The surface that the antibody Fv covered on the YdhG-like domain-containing protein from Cognatishimia ran from a helix near the N-terminus across several strands and their connecting loops. It offered small side chains, prolines and a tryptophan for packing, interspersed with positively charged residues.

Target sequence: MHFEDPDIATVFNAYPPDVQEGLLRLRALVFEVAAETPEIGSLKEVLRWGQPSYVTPDKKAATTLRLGPHKAARFALFAHCQSRVIADYAARYPGWDRIDGNRAVLFERADEIEPFRLRSLIKDALTYHLV

Starting antibody: VH: QVQLQQSGPGLVKPSQTLSLTCTVAGGSIDSEYLSWSWIRQPAGKGLEWIGRIYYSGITIYNPSLKSRVTISVDTSKNQFSLRLSSVTAEDTAVYYCAREDGGYELPPGTSDVWGKGTTVTVSS VL: AIRMTQSPSSLSASVGDRVTITCQASQDIEDTLNWYQQKPGKAPKLLIYVASTLYTGVPSRFSGSGFGTDFTFTISSLQPEDIATYYCQQLGEYPWTFGQGTKLEIK

Co-folded model of the target and the binder:
Amino acid sequence: MHFEDPDIATVFNAYPPDVQEGLLRLRALVFEVAAETPEIGSLKEVLRWGQPSYVTPDKKAATTLRLGPHKAARFALFAHCQSRVIADYAARYPGWDRIDGNRAVLFERADEIEPFRLRSLIKDALTYHLV
Amino acid sequence: QVQLQQSGPGLVKPSQTLSLTCTVAGGSIDSEYLSWSWIRQPAGKGLEWIGRIYYSGITIYNPSLKSRVTISVDTSKNQFSLRLSSVTAEDTAVYYCAREDGGYELPPGTSDVWGKGTTVTVSS
Amino acid sequence: AIRMTQSPSSLSASVGDRVTITCQASQDIEDTLNWYQQKPGKAPKLLIYVASTLYTGVPSRFSGSGFGTDFTFTISSLQPEDIATYYCQQLGEYPWTFGQGTKLEIK
Repeated sequence: MHFEDPDIATVFNAYPPDVQEGLLRLRALVFEVAAETPEIGSLKEVLRWGQPSYVTPDKKAATTLRLGPHKAARFALFAHCQSRVIADYAARYPGWDRIDGNRAVLFERADEIEPFRLRSLIKDALTYHLV
Repeated sequence: QVQLQQSGPGLVKPSQTLSLTCTVAGGSIDSEYLSWSWIRQPAGKGLEWIGRIYYSGITIYNPSLKSRVTISVDTSKNQFSLRLSSVTAEDTAVYYCAREDGGYELPPGTSDVWGKGTTVTVSS
Repeated sequence: AIRMTQSPSSLSASVGDRVTITCQASQDIEDTLNWYQQKPGKAPKLLIYVASTLYTGVPSRFSGSGFGTDFTFTISSLQPEDIATYYCQQLGEYPWTFGQGTKLEIK
């Protein structure tokens, strides 16, 4: 678990332990998918709105993913609400996860994170602007 | 509904520590979904974000002030506080406390509730 | 830190005029930008968030647009109560930074 920016590590440490565990698992999936997807260029971890966010500045391939707590759940994986990422995921896997409109997949616990489904969502987000 | 009530002295001598308190009324400071911040504004000038504190006591500070600033929370008093050490005339400003949304009603970090401000003058 | 540059620093306009203020970020911040209005002696008030979304209760004559580094704030028909200083704020990375402000006056 490596952070290039200590402020990002501080943000993860500010969350309750159960939220932190879940968000770190999602973070690991984002980095894994990015490593398998060279066409996106470099993945950069930033604090958009003060929350861990994932962008591809070199290729501008991704629509931004963001990790954070959620009012209606313990934590969430967010995509930009004007993208189709969340809607397409929900249509592909109907009834498997709790969905917040077009903007988030919701979780109560880290063990609810199913890697195959979430890797597909993450791949769609990271390659969003690639034809 | 939520109001931020500021208190603290308005006059501080150079080299001393500025100390301000912000009391949350009509809501709880002990919320995982909120954070609390201080912002300052020198007379006739722009706004400078000082830092934020989570309910847990974890802080993030503006690097320009990090060596001199401490923000703390006291959940039993529903308060958070600013201490700025070794002040100079350049620290003369109106100091605001603010609530930062956690992404519930507004984007995370967005300040929609502000205190009325405390004018702090640093003068011998 | 990301520098936010507002233009103009001040302006005078007549009631009914269209007013435009710009904000330029030193780095790509996507749409992580809010606009505030500050009247003399008062705390700032949120007007617009996510570059273009009006906060609840804000009159429709206010609008915002932009993505990346270049942002625009517009008052379609200036009213006397719009005399204020306007600030943009970026929330794309810490430290959060404000533009230097635009002081708006009525001719």

Numbering ran sequentially along each chain rather than by an antibody scheme. Nothing was measured experimentally; all structures and binding effects were computational predictions.

In step 1, heavy-chain p.Tyr54Arg, p.Tyr55Leu and p.Thr110Phe with light-chain p.Glu30Arg were expected to weaken the complex greatly. In the starting heavy chain, Tyr54 had rested on target Ala14, Tyr55 had grazed target Ala14 and Pro16, and Thr110 had grazed target Trp49. Light-chain Glu30 had formed a salt bridge with target Arg48 and a hydrogen bond to target Thr64. The variant could not be placed reliably, so its contacts were unknown. An arginine facing target Arg48 plausibly caused repulsion, but no replacement was tested alone. The starting design remained the running best.

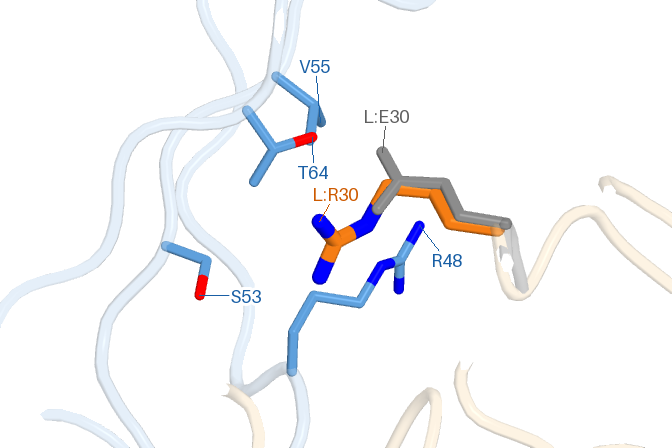
Light-chain p.Glu30Arg laid onto the earlier pose, with the old side chain gray, the new one orange, and target Arg48, Ser53, Val55 and Thr64 blue. Here and below, any dashes link polar atoms that lie close in one sampled model; the description keeps to bonds found in a majority of the models.

In step 2, the heavy-chain p.Ile58Thr variant's affinity was estimated to be higher than that of the running best. This CDR-H2 position lay against target Ala14 before and after. Elsewhere, heavy-chain Gly102 gained a backbone hydrogen bond to target Gln51, heavy-chain Tyr104 gained packing with target Pro69 and His70, and heavy-chain Ile60 left target Thr10. The smaller, more polar threonine may have let the loops settle differently, although its own contact did not explain the gain. The replacement was carried forward.

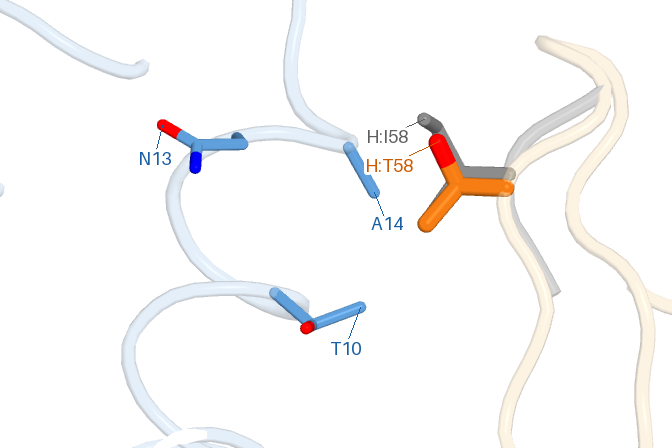
Heavy-chain p.Ile58Thr beside target Thr10, Asn13 and Ala14.

In step 3, introducing heavy-chain p.Ser56Asn was predicted to raise binding. The CDR-H2 serine had only brushed target Ala14, whereas asparagine packed against it and hydrogen-bonded to its backbone. The longer side chain probably brought an amide donor within reach of a free carbonyl near the helix end. Heavy-chain Thr58 and Ile60 also picked up target Thr10, and heavy-chain Glu32 settled on target Pro16, while light-chain Asn34 lost its packing with target Trp49. The asparagine was kept.

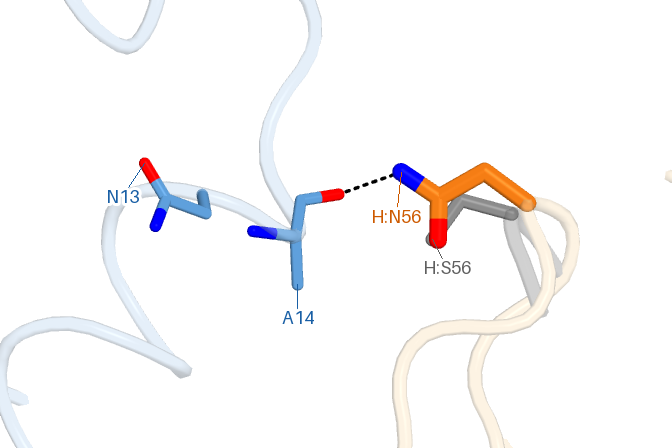
Heavy-chain p.Ser56Asn with target Asn13 and Ala14.

Step 4 combined heavy-chain p.Thr58Asn with light-chain p.Glu30Arg, p.Val50Ile and p.Tyr94Arg, which on this prediction would make binding much weaker. Heavy-chain Thr58 had lain against target Thr10 and Ala14. In the light chain, Glu30 had paired with target Arg48, Val50 had met target Trp49, and Tyr94 had covered target Leu47 and Gly50. No dependable pose emerged. The charge reversal was again a suspect, as was placing arginine on a nonpolar patch, but their effects could not be separated. The set was discarded.

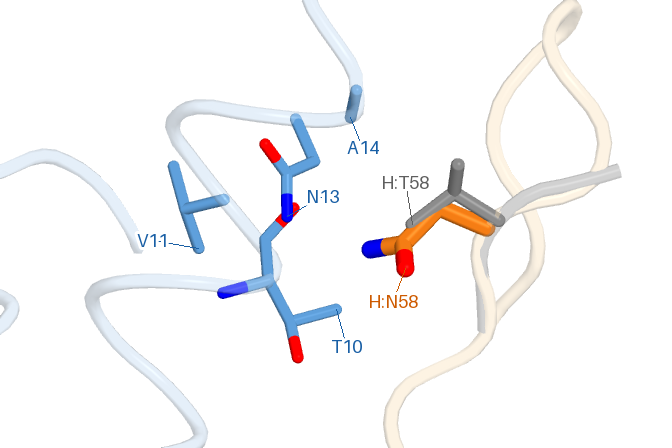
Heavy-chain p.Thr58Asn laid onto the earlier pose, near target Thr10, Val11, Asn13 and Ala14.

In step 5, what heavy-chain p.Glu32Tyr and p.Tyr104Asp with light-chain p.Leu91Val and p.Tyr94Trp did to predicted binding was leave it about as it was. In CDR-H1, Tyr32 gave up the glutamate's salt bridge to target Arg74, but packed against target Pro16, Pro69 and Arg74 and hydrogen-bonded to the backbone of target Ala73 and Arg74. Heavy-chain Tyr33 and Tyr55 also gained packing. Heavy-chain Asp104 stayed on target Lys71, lost target Pro69 and His70, and added a backbone hydrogen bond to target Arg103. In CDR-L3, Val91 preserved the leucine's contacts with target Trp49, while Trp94 only skimmed target Asp7 and Leu47. Gains and losses may have cancelled, and the running best stood.

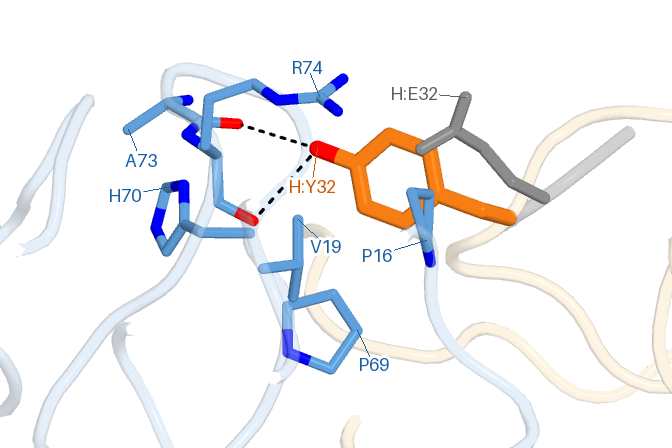
Heavy-chain p.Glu32Tyr among target Pro16, Val19, Pro69, His70, Ala73 and Arg74.

In step 6, heavy-chain p.Gly102Ile was expected to leave the complex about as strong as before. This CDR-H3 position kept its backbone hydrogen bond to target Gln51, and the new side chain reached target Pro69. Heavy-chain Tyr55 gained packing with target Pro16, and heavy-chain Asn56 bonded to the backbone of target Asn13. However, heavy-chain Tyr104 came off target Pro69, suggesting that one nonpolar contact had merely displaced another. The replacement was not adopted at this step.

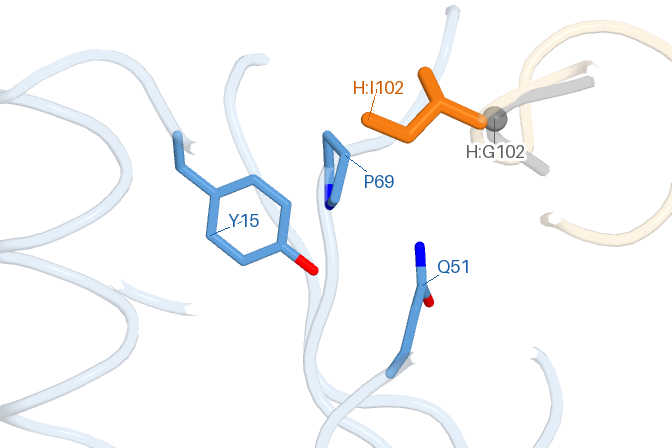
Heavy-chain p.Gly102Ile with target Tyr15, Gln51 and Pro69.

In step 7, the variant carrying heavy-chain p.Tyr54Gln and p.Asn56Phe with light-chain p.Gly92Ile and p.Tyr94Leu had an estimated affinity far below that of the running best. Heavy-chain Tyr54 and Asn56 had both held target Ala14, light-chain Gly92 had bonded through its backbone to target Arg48, and light-chain Tyr94 had covered target Leu47 and Gly50. The variant had no trustworthy placement. Phenylalanine lacked the asparagine's hydrogen-bonding group, and a branched residue replacing glycine might have strained CDR-L3, but neither cause was isolated. None was kept.

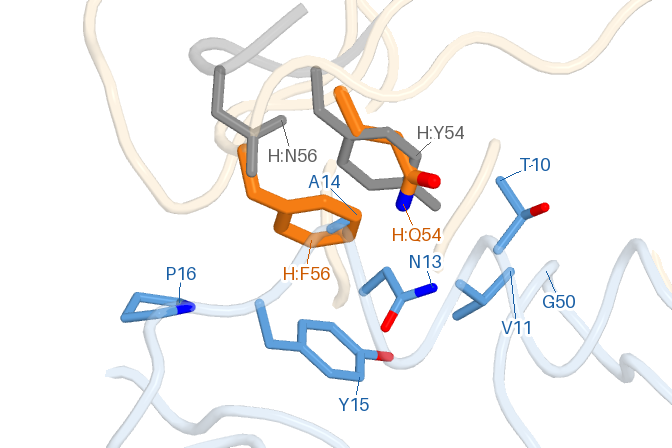
Heavy-chain p.Asn56Phe and p.Tyr54Gln laid onto the earlier pose, near target Thr10, Asn13, Ala14, Tyr15 and Pro16.

In step 8, introducing heavy-chain p.Glu32Arg was predicted to lower binding sharply. Glutamate had rested on target Pro16 and formed a salt bridge with target Arg74; arginine lost both and put a positive charge close to that same target arginine. Because the tyrosine variant of step 5 had shed the salt bridge without an overall penalty, repulsion and lost packing seemed a better explanation than the missing bridge alone. The replacement was rejected.

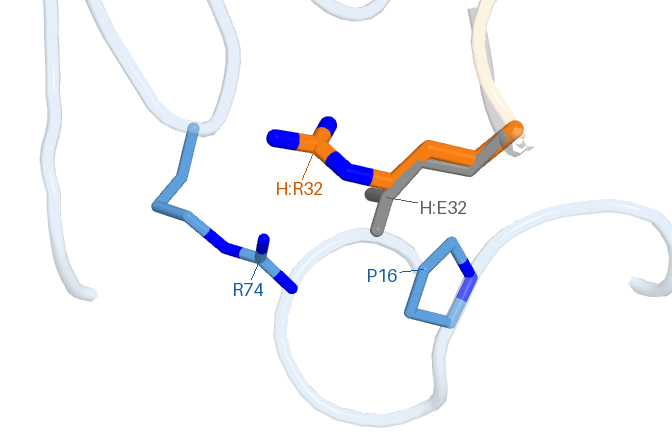
Heavy-chain p.Glu32Arg with target Pro16 and Arg74.

Step 9 brought together heavy-chain p.Ser31Ile, p.Glu32Tyr, p.Trp36Phe and p.Gly102Ile, which on this prediction would make binding stronger. Heavy-chain positions 31 and 36 had no persistent target contact before or after. Heavy-chain Tyr32 traded the salt bridge for packing among target Pro16, Val19, Pro69 and Arg74, with hydrogen bonds to the backbone of target Ala73 and Arg74. Heavy-chain Ile102 met target Pro69, which heavy-chain Tyr104 left, and the glycine's bond to target Gln51 was lost. Heavy-chain Tyr33, Tyr55 and Asn56 gained contacts with target Lys71, Pro16 and Asn13, respectively.

A hydroxyl-tipped ring seemed well suited to this nonpolar patch edged by backbone groups. Still, the tyrosine was never tested alone, the isoleucine at 102 had been neutral alone, and the other replacements could have acted indirectly. The credit belonged to the set, and all four were carried forward.

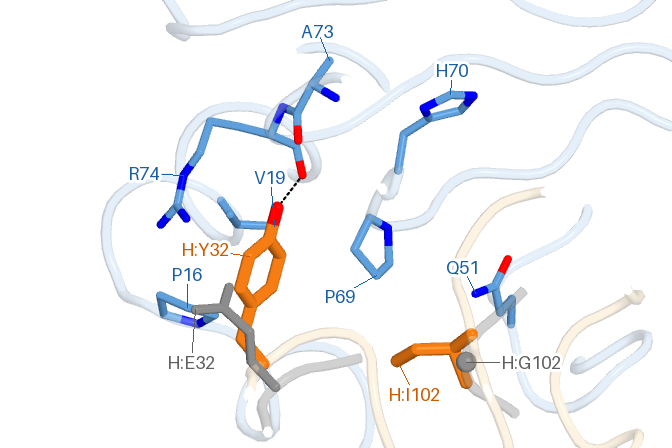
Heavy-chain p.Glu32Tyr and p.Gly102Ile with target Pro16, Val19, Gln51, Pro69, Ala73 and Arg74.

In step 10, what heavy-chain p.Pro107Met did to modelled binding was leave it essentially as it was. Both proline and methionine lay against target Trp49 from CDR-H3, so either nonpolar side chain apparently served. Heavy-chain Tyr32 gained a hydrogen bond to the backbone of target His70, while light-chain Asn34, back on target Trp49 in the running best, slipped off again. Proline was retained.

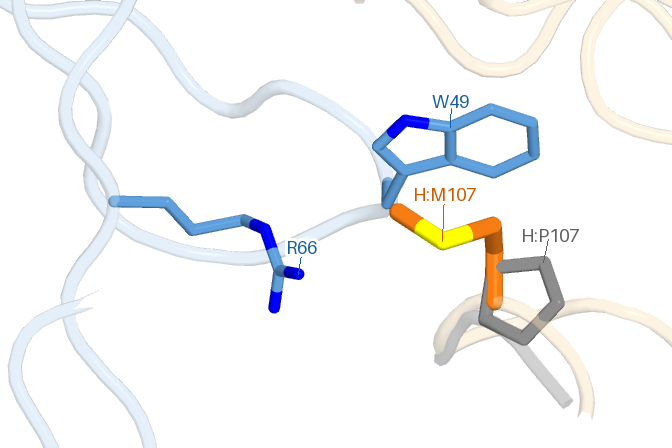
Heavy-chain p.Pro107Met beside target Trp49 and Arg66.

In step 11, light-chain p.Leu33Trp was expected to leave the strength of the complex roughly unchanged. This CDR-L1 position made only glancing contact with target Trp49 as either residue. The larger ring probably had no useful access to the target, and leucine stayed.

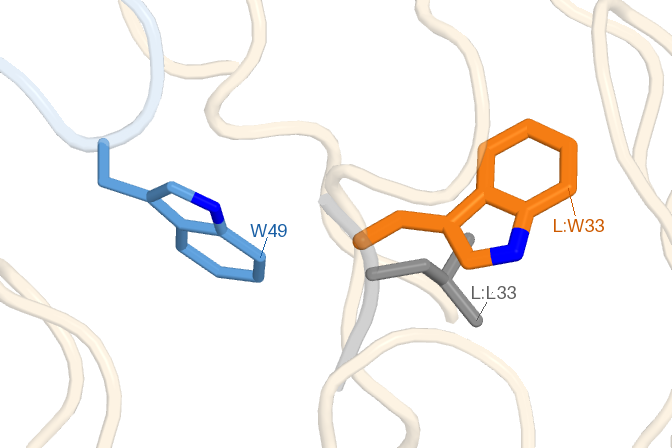
Light-chain p.Leu33Trp with target Trp49.

In step 12, the affinity of the variant with heavy-chain p.Tyr54Pro and p.Asp101Tyr plus light-chain p.Glu30Arg and p.Tyr94Lys was estimated to be far lower than that of the running best. Heavy-chain Asp101 had formed a salt bridge with target Lys71, which the tyrosine scarcely reached. Heavy-chain Pro54 and light-chain Arg30 and Lys94 held no steady contacts, forfeiting those with target Ala14, Arg48, Thr64, Leu47 and Gly50. The antibody also shifted, rearranging the contacts of heavy-chain Tyr32, Tyr33 and Tyr104. Losing charge pairs and aromatic packing together plausibly explained the drop, and the set was discarded.

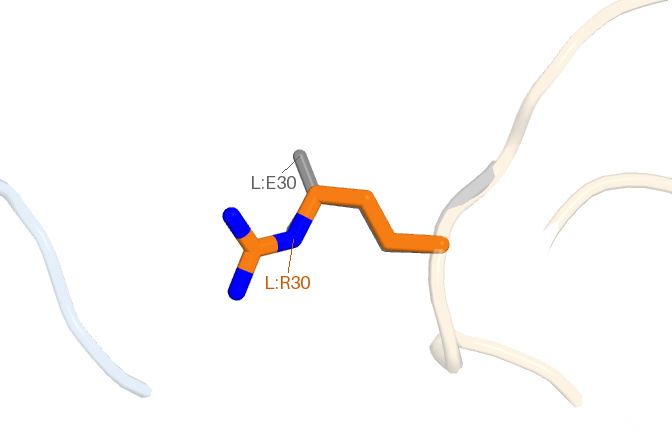
Light-chain p.Glu30Arg with the old binder laid onto the new pose and no target residue near enough to draw.

In step 13, introducing light-chain p.Thr32Val was predicted to leave binding about intact. Valine sat against target Arg48 and Trp49 just as the similarly shaped threonine had, suggesting that shape mattered more than the hydroxyl at this CDR-L1 position. Threonine was retained.

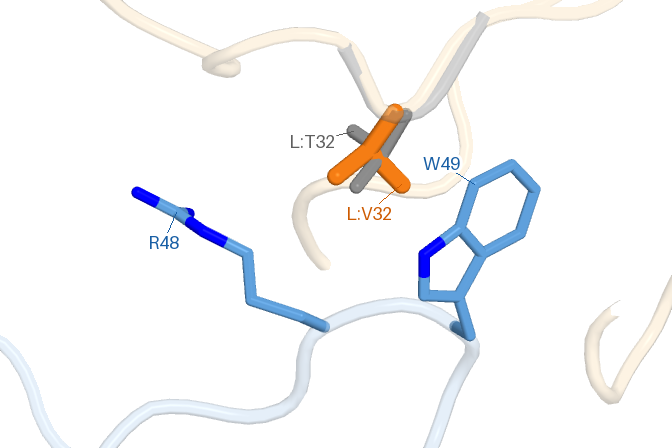
Light-chain p.Thr32Val with target Arg48 and Trp49.

Step 14 tested heavy-chain p.Asn56Asp, which on this prediction would make binding much weaker. Aspartate still touched target Ala14 but lost the hydrogen bonds to the backbone of target Asn13 and Ala14, and heavy-chain Thr58 came off target Thr10. Although nearly identical in shape to the amide, a carboxylate had no hydrogen to donate to backbone carbonyls. Together with the result for the shorter serine, this suggested a need for a donor with enough reach. Asparagine stayed.

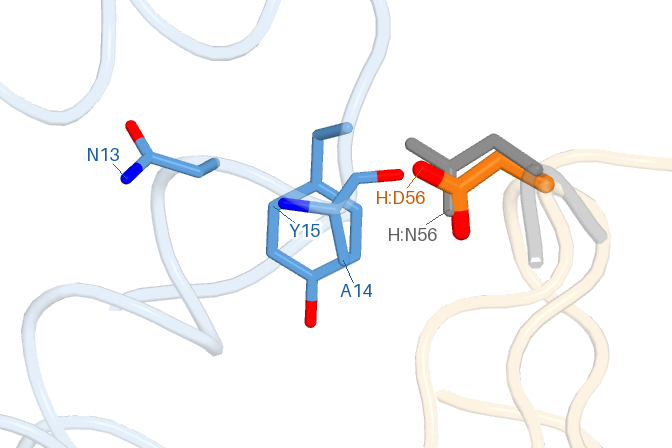
Heavy-chain p.Asn56Asp with target Asn13, Ala14 and Tyr15.

The overall best was the design from step 9, carrying heavy-chain p.Ser31Ile, p.Glu32Tyr, p.Trp36Phe, p.Ser56Asn, p.Ile58Thr and p.Gly102Ile with an unchanged light chain. It was predicted to bind far better than the start, with a confidently modelled interface.

Final antibody: VH: QVQLQQSGPGLVKPSQTLSLTCTVAGGSIDIYYLSFSWIRQPAGKGLEWIGRIYYNGTTIYNPSLKSRVTISVDTSKNQFSLRLSSVTAEDTAVYYCAREDIGYELPPGTSDVWGKGTTVTVSS VL: AIRMTQSPSSLSASVGDRVTITCQASQDIEDTLNWYQQKPGKAPKLLIYVASTLYTGVPSRFSGSGFGTDFTFTISSLQPEDIATYYCQQLGEYPWTFGQGTKLEIK

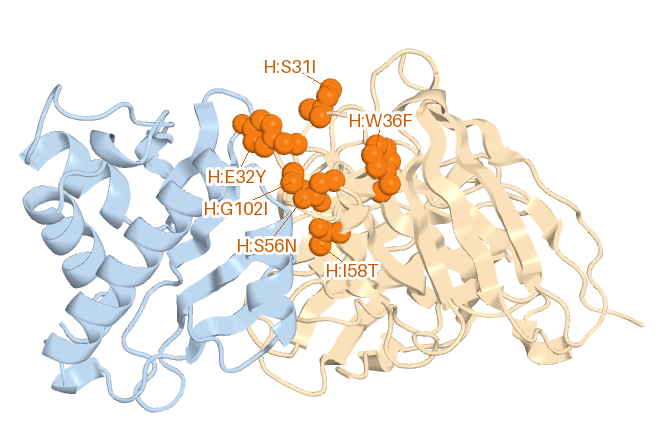
The whole final complex, with the target pale blue, the binder pale orange, and side chains differing from the start as orange spheres.

Along the target helix, the predictions favored an amide donor at heavy-chain 56 and threonine over isoleucine at heavy-chain 58, with heavy-chain Tyr54 retained against target Ala14. Around target Pro16 and Pro69, they favored heavy-chain Tyr32 and Ile102, though only as part of a set. Target Trp49 was held by largely nonpolar packing from heavy-chain Pro107 and Pro108 and light-chain Thr32, Val50 and Leu91, with methionine tolerated at heavy-chain 107 and valine at light-chain 32.

The favored designs also kept acids facing the target's positive charges, light-chain Glu30 at target Arg48 and heavy-chain Asp101 at target Lys71, and kept light-chain Tyr94 over target Leu47, although the evidence for these came from grouped replacements. The clearest things to avoid were arginine at heavy-chain 32 and aspartate at heavy-chain 56. Positive charge at light-chain 30 or 94 was never isolated, but every variant carrying it was predicted to bind far worse.